Designing a nanobody against an AlpA family regulator

The target is a bacterial AlpA family transcriptional regulator.

Target sequence: MTDTFLRLPKVKQRTGFGRSQIYLLIKQGKFPKQIHIGPNSVAWLDSEVSEWMKERIRLSRNNDTLGQG

Starting nanobody, numbered sequentially along the chain: EVQLVESGGGLVQPGRSLTLSCAASGFDSRYKRIGWYRQAPGKQRELVAAIYFHNENYADSVKGRFTISRDNAKNSIYLQMNSLRPEDTALYYCARLSVFDPDGEPEVWGQGTQVTVSS

Co-folded model of the target and the binder:
Amino acid sequence: MTDTFLRLPKVKQRTGFGRSQIYLLIKQGKFPKQIHIGPNSVAWLDSEVSEWMKERIRLSRNNDTLGQG
Amino acid sequence: EVQLVESGGGLVQPGRSLTLSCAASGFDSRYKRIGWYRQAPGKQRELVAAIYFHNENYADSVKGRFTISRDNAKNSIYLQMNSLRPEDTALYYCARLSVFDPDGEPEVWGQGTQVTVSS
């Protein structure tokens, strides 16, 4: 229900990625796209960044062959 | 059970439009990267369009003509295809994509729906 706008420094902190990597992933369609919150101002939704992080963790841990049927 | 079911394919004349639908079941497509692939006779399967939250990406060959969209209420993904050309003839597949997969291999495939563009 409640969500938070994250500015780029916080997104970098949350993900461990730099600006260039974040924007590359966006261009590749592999990261949530920023939202324009004003003239020349962008932010990301906390909920979307969090879901992206969950998916990266899940995929990384599935590479350990957790063969649940 | 996780499934993707495509529909909306058919035979159309060049320059016309067609809308493909992909009904997802067994998961919430809102949080997943979903794409449309196509495979023409004798060619390899290629990604045509993908959507992830509000992030849309298109192959250069369809940019400006095709539009991907999602209806969260229907758990469905659509591909609006305008200004169709004979080279768009292919079997079109809906697929669930990973945001981490370095090979780009989809996690789930639909069965495909045929689009034929012919005069």

All structures and binding effects described here are computed, and none has been measured.

What happens when the binder has lysine in place of Arg33 and isoleucine in place of Phe53? The variant is predicted to weaken binding, so the starting design remains the incumbent, the best so far. Arg33 was hydrogen bonding to the target backbone at Gln28 and Gly29, while Phe53 lay against the target's Pro32, Glu48 and Glu51. The variant has no reliable pose, and this comparison cannot separate the two swaps.

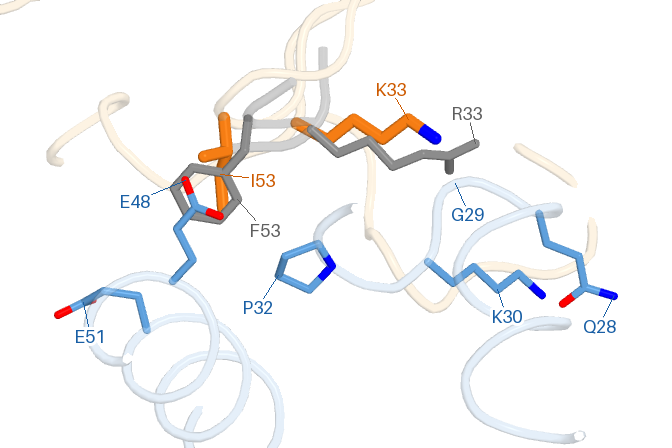
Lysine in place of Arg33 and isoleucine in place of Phe53, with old side chains gray, new ones orange, and target residues including Gln28, Gly29 and Pro32 blue. Throughout, dashed lines are the polar contacts of just the one model drawn; the text counts only contacts that most of the models share.

What about serine in place of Asn55, with glutamate in place of Asp101? Predicted affinity falls. Asn55 hydrogen bonded to the backbone of the target's Ile26 and Phe31 and rested against its Lys33, whereas Asp101 only grazed its Lys30. Serine may be too short to bridge those backbone groups, though there is no dependable model to confirm it.

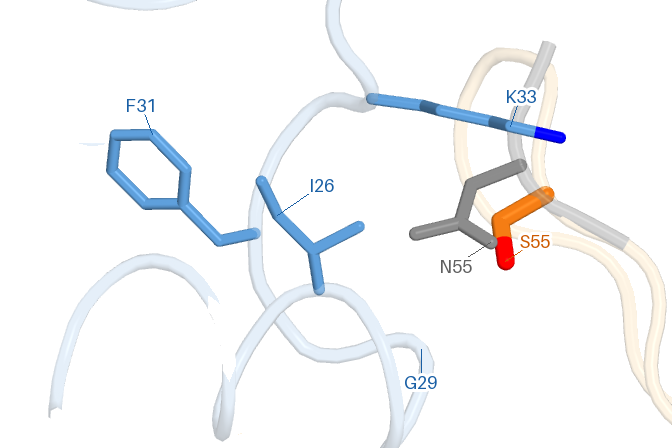
Serine in place of Asn55, beside target Ile26, Phe31 and Lys33.

How does the binder fare with tryptophan in place of Tyr52, glutamate in place of His54, tryptophan in place of Val99 and valine in place of Phe100? It is expected to be a much weaker binder. Tyr52 and Val99 both sat against the target's Lys30 and Trp52, Phe100 covered its Arg56 and Leu59, and His54 made little contact. Two bulky indoles could crowd that shared patch, but the variant cannot be placed with confidence.

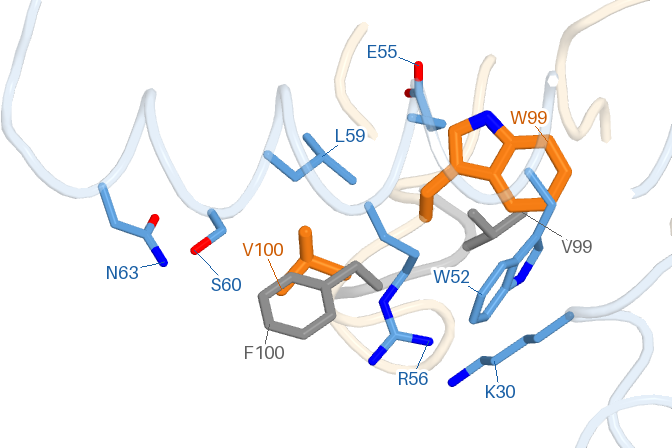
Tryptophan in place of Val99 and valine in place of Phe100, overlaid on the earlier pose near target Trp52, Arg56 and Leu59.

What does a charge reversal do, with lysine in place of Glu107 in CDR3? It is predicted to be tolerated, with no clear change, and the incumbent stays. Glutamate formed a salt bridge with the target's Arg58 but also sat near its negatively charged Glu55. Lysine makes no lasting contact, so an attraction and a repulsion may have been lost together.

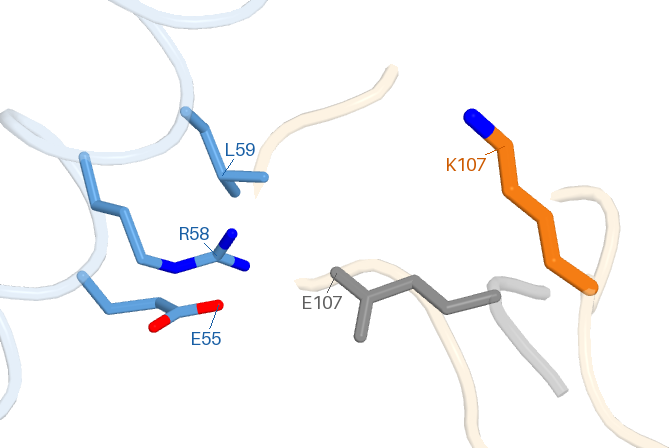
Lysine in place of Glu107, with target Glu55, Arg58 and Leu59.

And phenylalanine in place of Tyr52, in CDR2? This swap is predicted to diminish binding. The tyrosine nestled among the target's Lys30, Phe31, Pro32 and Trp52, and without its hydroxyl no trustworthy pose emerges. The hydroxyl therefore seems to matter, although those packing contacts do not show why.

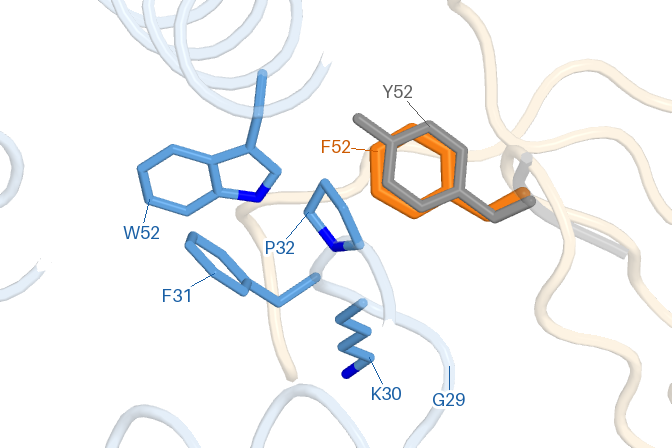
Phenylalanine in place of Tyr52, among target Lys30, Phe31, Pro32 and Trp52.

What follows from asparagine in place of Phe53 and arginine in place of Val99? The pair is predicted to be severely damaging. Both original side chains supplied nonpolar surface, Phe53 at the target's Pro32 and Val99 at its Lys30 and Trp52. Polar replacements are costly to bury, and arginine could also repel that lysine, but with the pose unresolved these remain inferences.

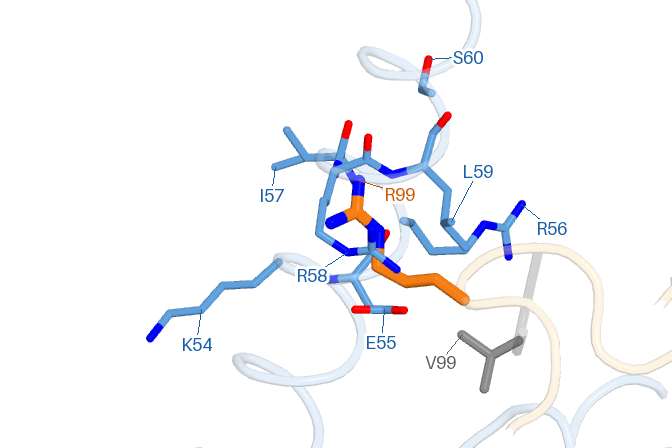
Arginine in place of Val99, overlaid on the earlier pose near target Glu55, Arg56 and Leu59.

What if CDR1 carries threonine in place of Lys32? Predicted affinity falls. Lysine made a salt bridge with the target's Glu55, despite lying near its positive Arg58. Short, neutral threonine cannot form that bridge, and the variant yields no convincing complex, suggesting that the attraction outweighed the repulsion.

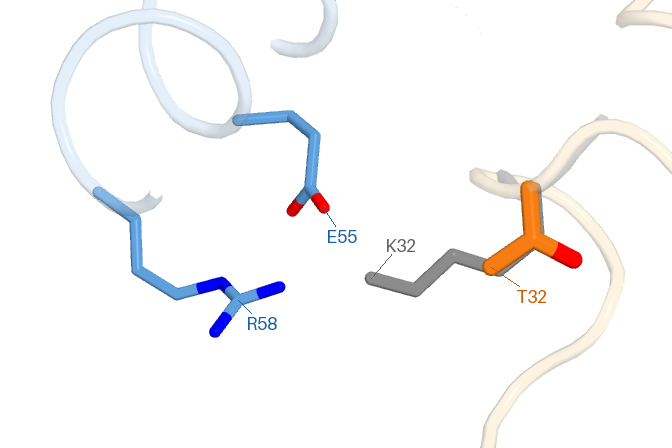
Threonine in place of Lys32, near target Glu55 and Arg58.

How about adding a hydroxyl, with tyrosine in place of Phe53? This is predicted to weaken binding. The phenyl ring fitted against the target's Pro32, Glu48 and Glu51. Tyrosine's placement is uncertain, but it may be too long or too polar for that spot.

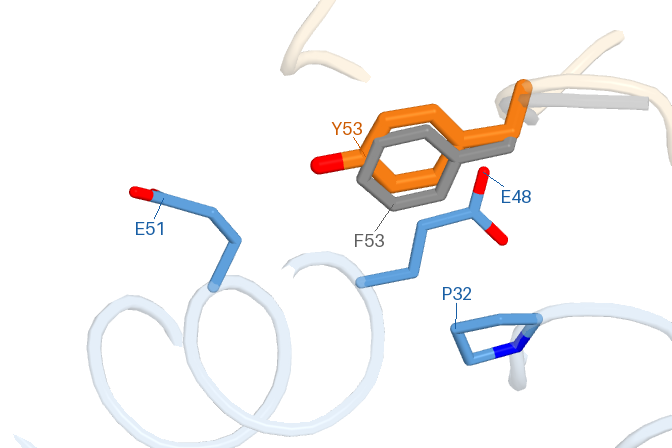
Tyrosine in place of Phe53, beside target Pro32, Glu48 and Glu51.

What does isoleucine in place of Phe53 do alone? It is predicted to boost binding greatly, and this variant becomes the incumbent. Isoleucine keeps contact with the target's Pro32 and Glu48 while letting go of Glu51. Elsewhere, binder Asn55 settles against target Gly29, and binder Arg33 against target Lys30 despite their like charges. A smaller hydrophobe may let its neighbors seat more closely. The first variant differed from this one only by lysine in place of Arg33, which points to that swap as its liability.

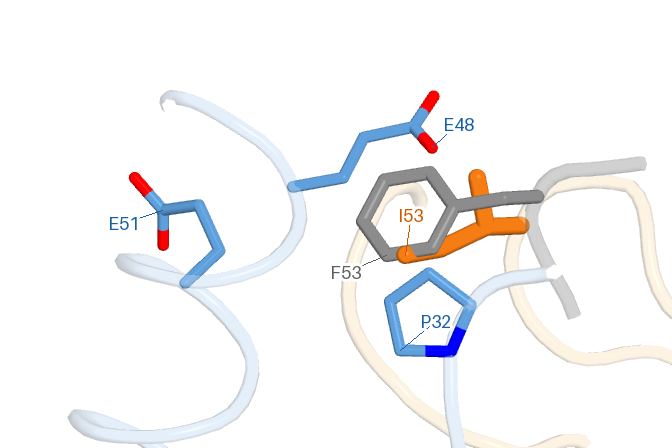
Isoleucine in place of Phe53, beside target Pro32, Glu48 and Glu51.

From there, what comes of arginine in place of Lys32, tryptophan in place of Arg33, serine in place of His54 and leucine in place of Phe100? Predicted affinity falls sharply. The swaps alter Lys32's salt bridge to target Glu55, Arg33's hydrogen bond to the target backbone at Gly29 and Phe100's packing along the target's helix, or at least put them at risk. Without a credible pose, no single swap can be blamed.

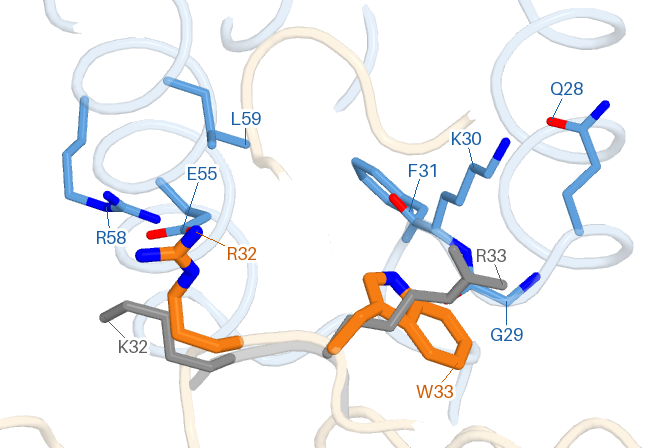
Arginine in place of Lys32 and tryptophan in place of Arg33, overlaid on the earlier pose near target Gly29, Lys30 and Glu55.

What about leucine in place of Phe100 with aspartate in place of Glu107? The variant is expected to be a weaker binder. Leucine retains a backbone hydrogen bond to the target's Lys30 and contact with its Arg56 and Leu59, but misses Ser60. The shorter aspartate only brushes target Arg58, giving up the salt bridge and a contact with Leu59. Either loss of reach could contribute.

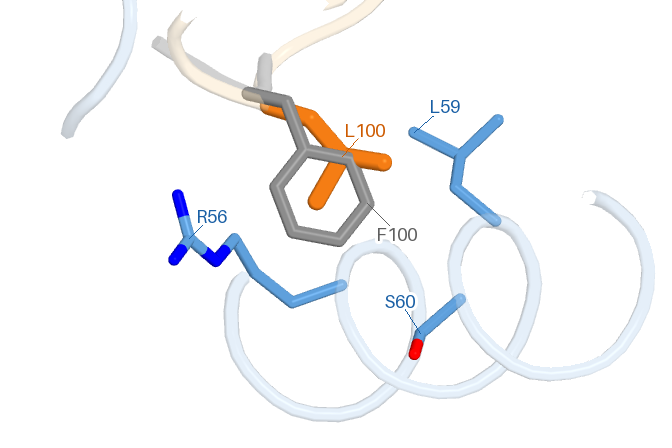
Leucine in place of Phe100, with target Arg56, Leu59 and Ser60.

And if aspartate in place of Glu107 comes with threonine in place of Asp28? This is predicted to be very damaging. Neither side chain at binder position 28 holds a contact with the target, nor does Asp107. The binder's Lys32 also stops packing against target Glu55, and its Val99 loses a backbone hydrogen bond to target Arg56. Since lysine at 107 was tolerated earlier, the missing salt bridge seems an incomplete explanation, and the loops may have shifted.

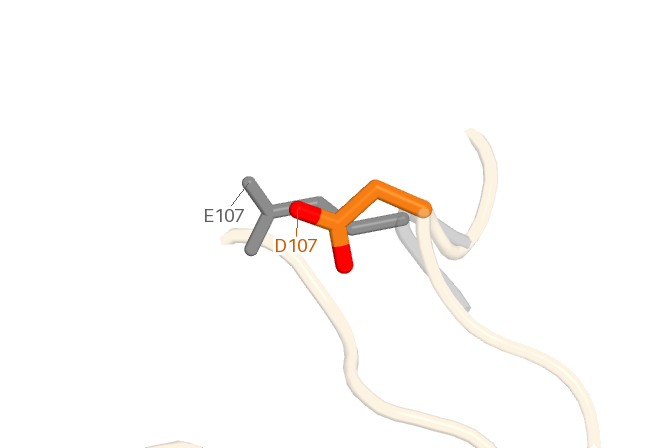
Aspartate in place of Glu107, with the old binder overlaid on the new pose and no target residue near enough to draw.

What is the effect of glutamate in place of Ile53, tyrosine in place of His54, glutamate in place of Arg96 and threonine in place of Phe100? Together they are predicted to diminish binding greatly. Replacing Arg96 could relieve repulsion from the target's Arg58, but glutamate at 53 would put an acid beside the target's Glu48, where a hydrophobe had been. That mismatch is plausible, though four swaps and an undetermined pose leave the cause open.

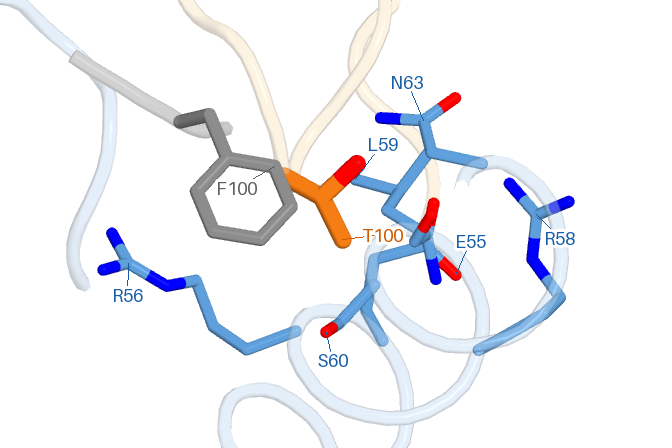
Threonine in place of Phe100, overlaid on the earlier pose near target Arg56, Leu59 and Ser60.

How does a variant fare with glutamate in place of Tyr31, phenylalanine in place of Ile53, isoleucine in place of Val99 and alanine in place of Phe100? The combination is predicted to be advantageous, and all four swaps pass into the new incumbent. Glu31 still touches the target's Glu51, now with a like charge, and the restored Phe53 regains its own contact there. Ile99 lies against the target's Lys30, Trp52, Glu55 and Arg56, as valine did, but without the backbone hydrogen bond. Ala100 reaches only target Leu59. Binder Asn55 also loses its packing with target Gly29, and binder Glu107 with target Leu59. Isoleucine may fill its site better, but the contacts do not explain the gain.

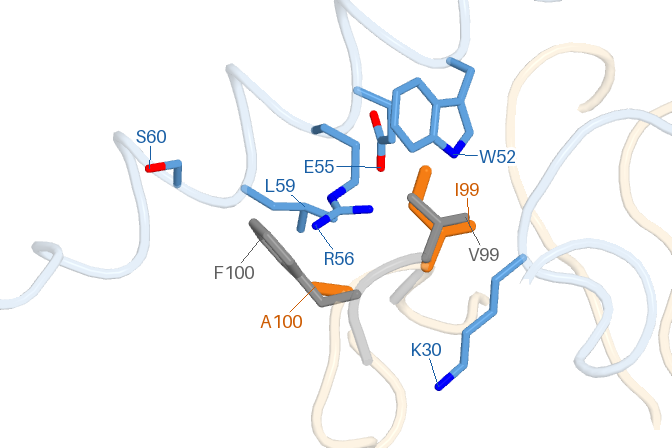
Isoleucine in place of Val99 and alanine in place of Phe100, with target Lys30, Trp52, Arg56 and Leu59.

What happens with lysine in place of Glu31 and asparagine in place of Gly104? Predicted affinity rises, and both swaps are kept. Lys31 stays against the target's Glu51 and turns a like-charge pairing into a salt bridge. Binder position 104 has no persistent contact before or after, so the bridge is the likelier cause, although neither swap is tried alone.

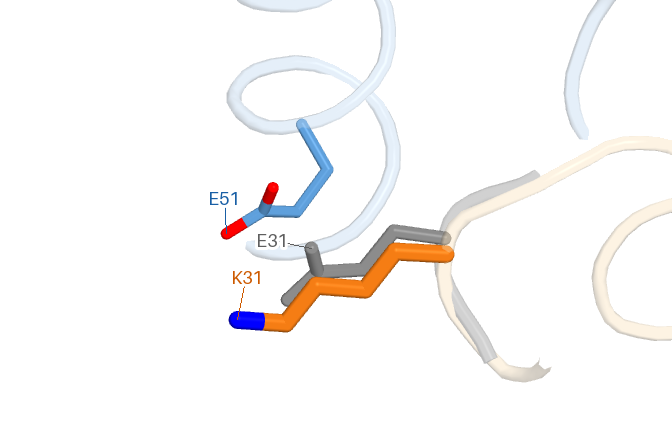
Lysine in place of Glu31, beside target Glu51.

What about glutamate in place of Lys32 and arginine in place of Phe53? These are predicted to weaken binding greatly, and the incumbent stands. Glutamate would face the target's Glu55 with a like charge where lysine made a salt bridge. Arginine might seem suited to the target's Glu48 and Glu51, yet it replaces a ring that also covered Pro32. No reliable pose is available to distinguish these effects.

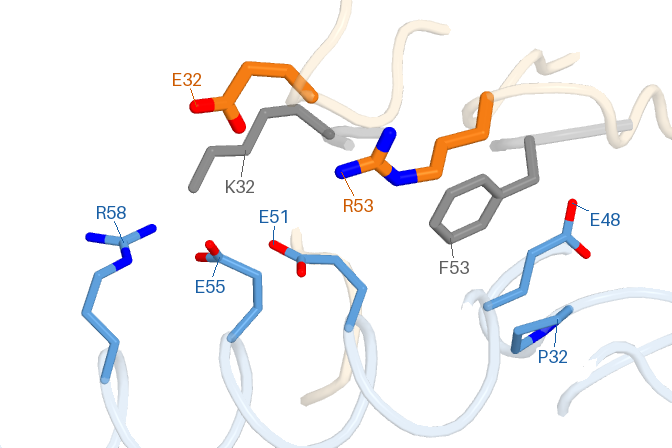
Glutamate in place of Lys32 and arginine in place of Phe53, with target Pro32, Glu48, Glu51 and Glu55.

The best design overall thus has lysine in place of Tyr31, isoleucine in place of Val99, alanine in place of Phe100 and asparagine in place of Gly104, with position 53 back to phenylalanine. Its interface is modelled with confidence, and it is expected to be a much stronger binder than the starting nanobody.

Final sequence: EVQLVESGGGLVQPGRSLTLSCAASGFDSRKKRIGWYRQAPGKQRELVAAIYFHNENYADSVKGRFTISRDNAKNSIYLQMNSLRPEDTALYYCARLSIADPDNEPEVWGQGTQVTVSS

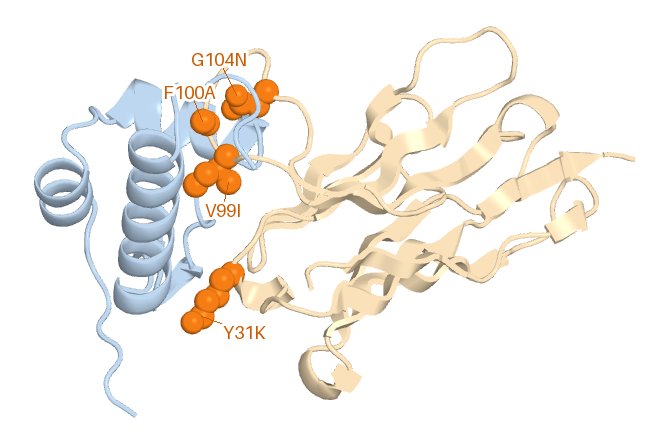
The whole final complex, with the target pale blue, the binder pale orange and side chains that differ from the start as orange spheres.

What, then, does this target want from a binder? In CDR1, the predictions favor lysines at 31 and 32 to pair with the target's Glu51 and Glu55, and arginine at 33 to hydrogen bond to its backbone. In CDR2 they favor tyrosine at 52 and a hydrophobe at 53, isoleucine or phenylalanine depending on the surrounding sequence. The binder's Asn55 and Asn57 add hydrogen bonds to the target backbone, though Asn57 is never varied. In CDR3 they favor a medium-sized branched hydrophobe at 99 against the target's Trp52, while position 100 can be as small as alanine, at least alongside the swaps it came with.

The predictions argue against removing the hydroxyl at binder position 52, adding one at 53, or giving up Lys32 or Arg33. Less certainly, because these swaps appear only in combinations, they also disfavor asparagine or a charge at 53, serine at 55, tryptophan or arginine at 99, and aspartate at 107.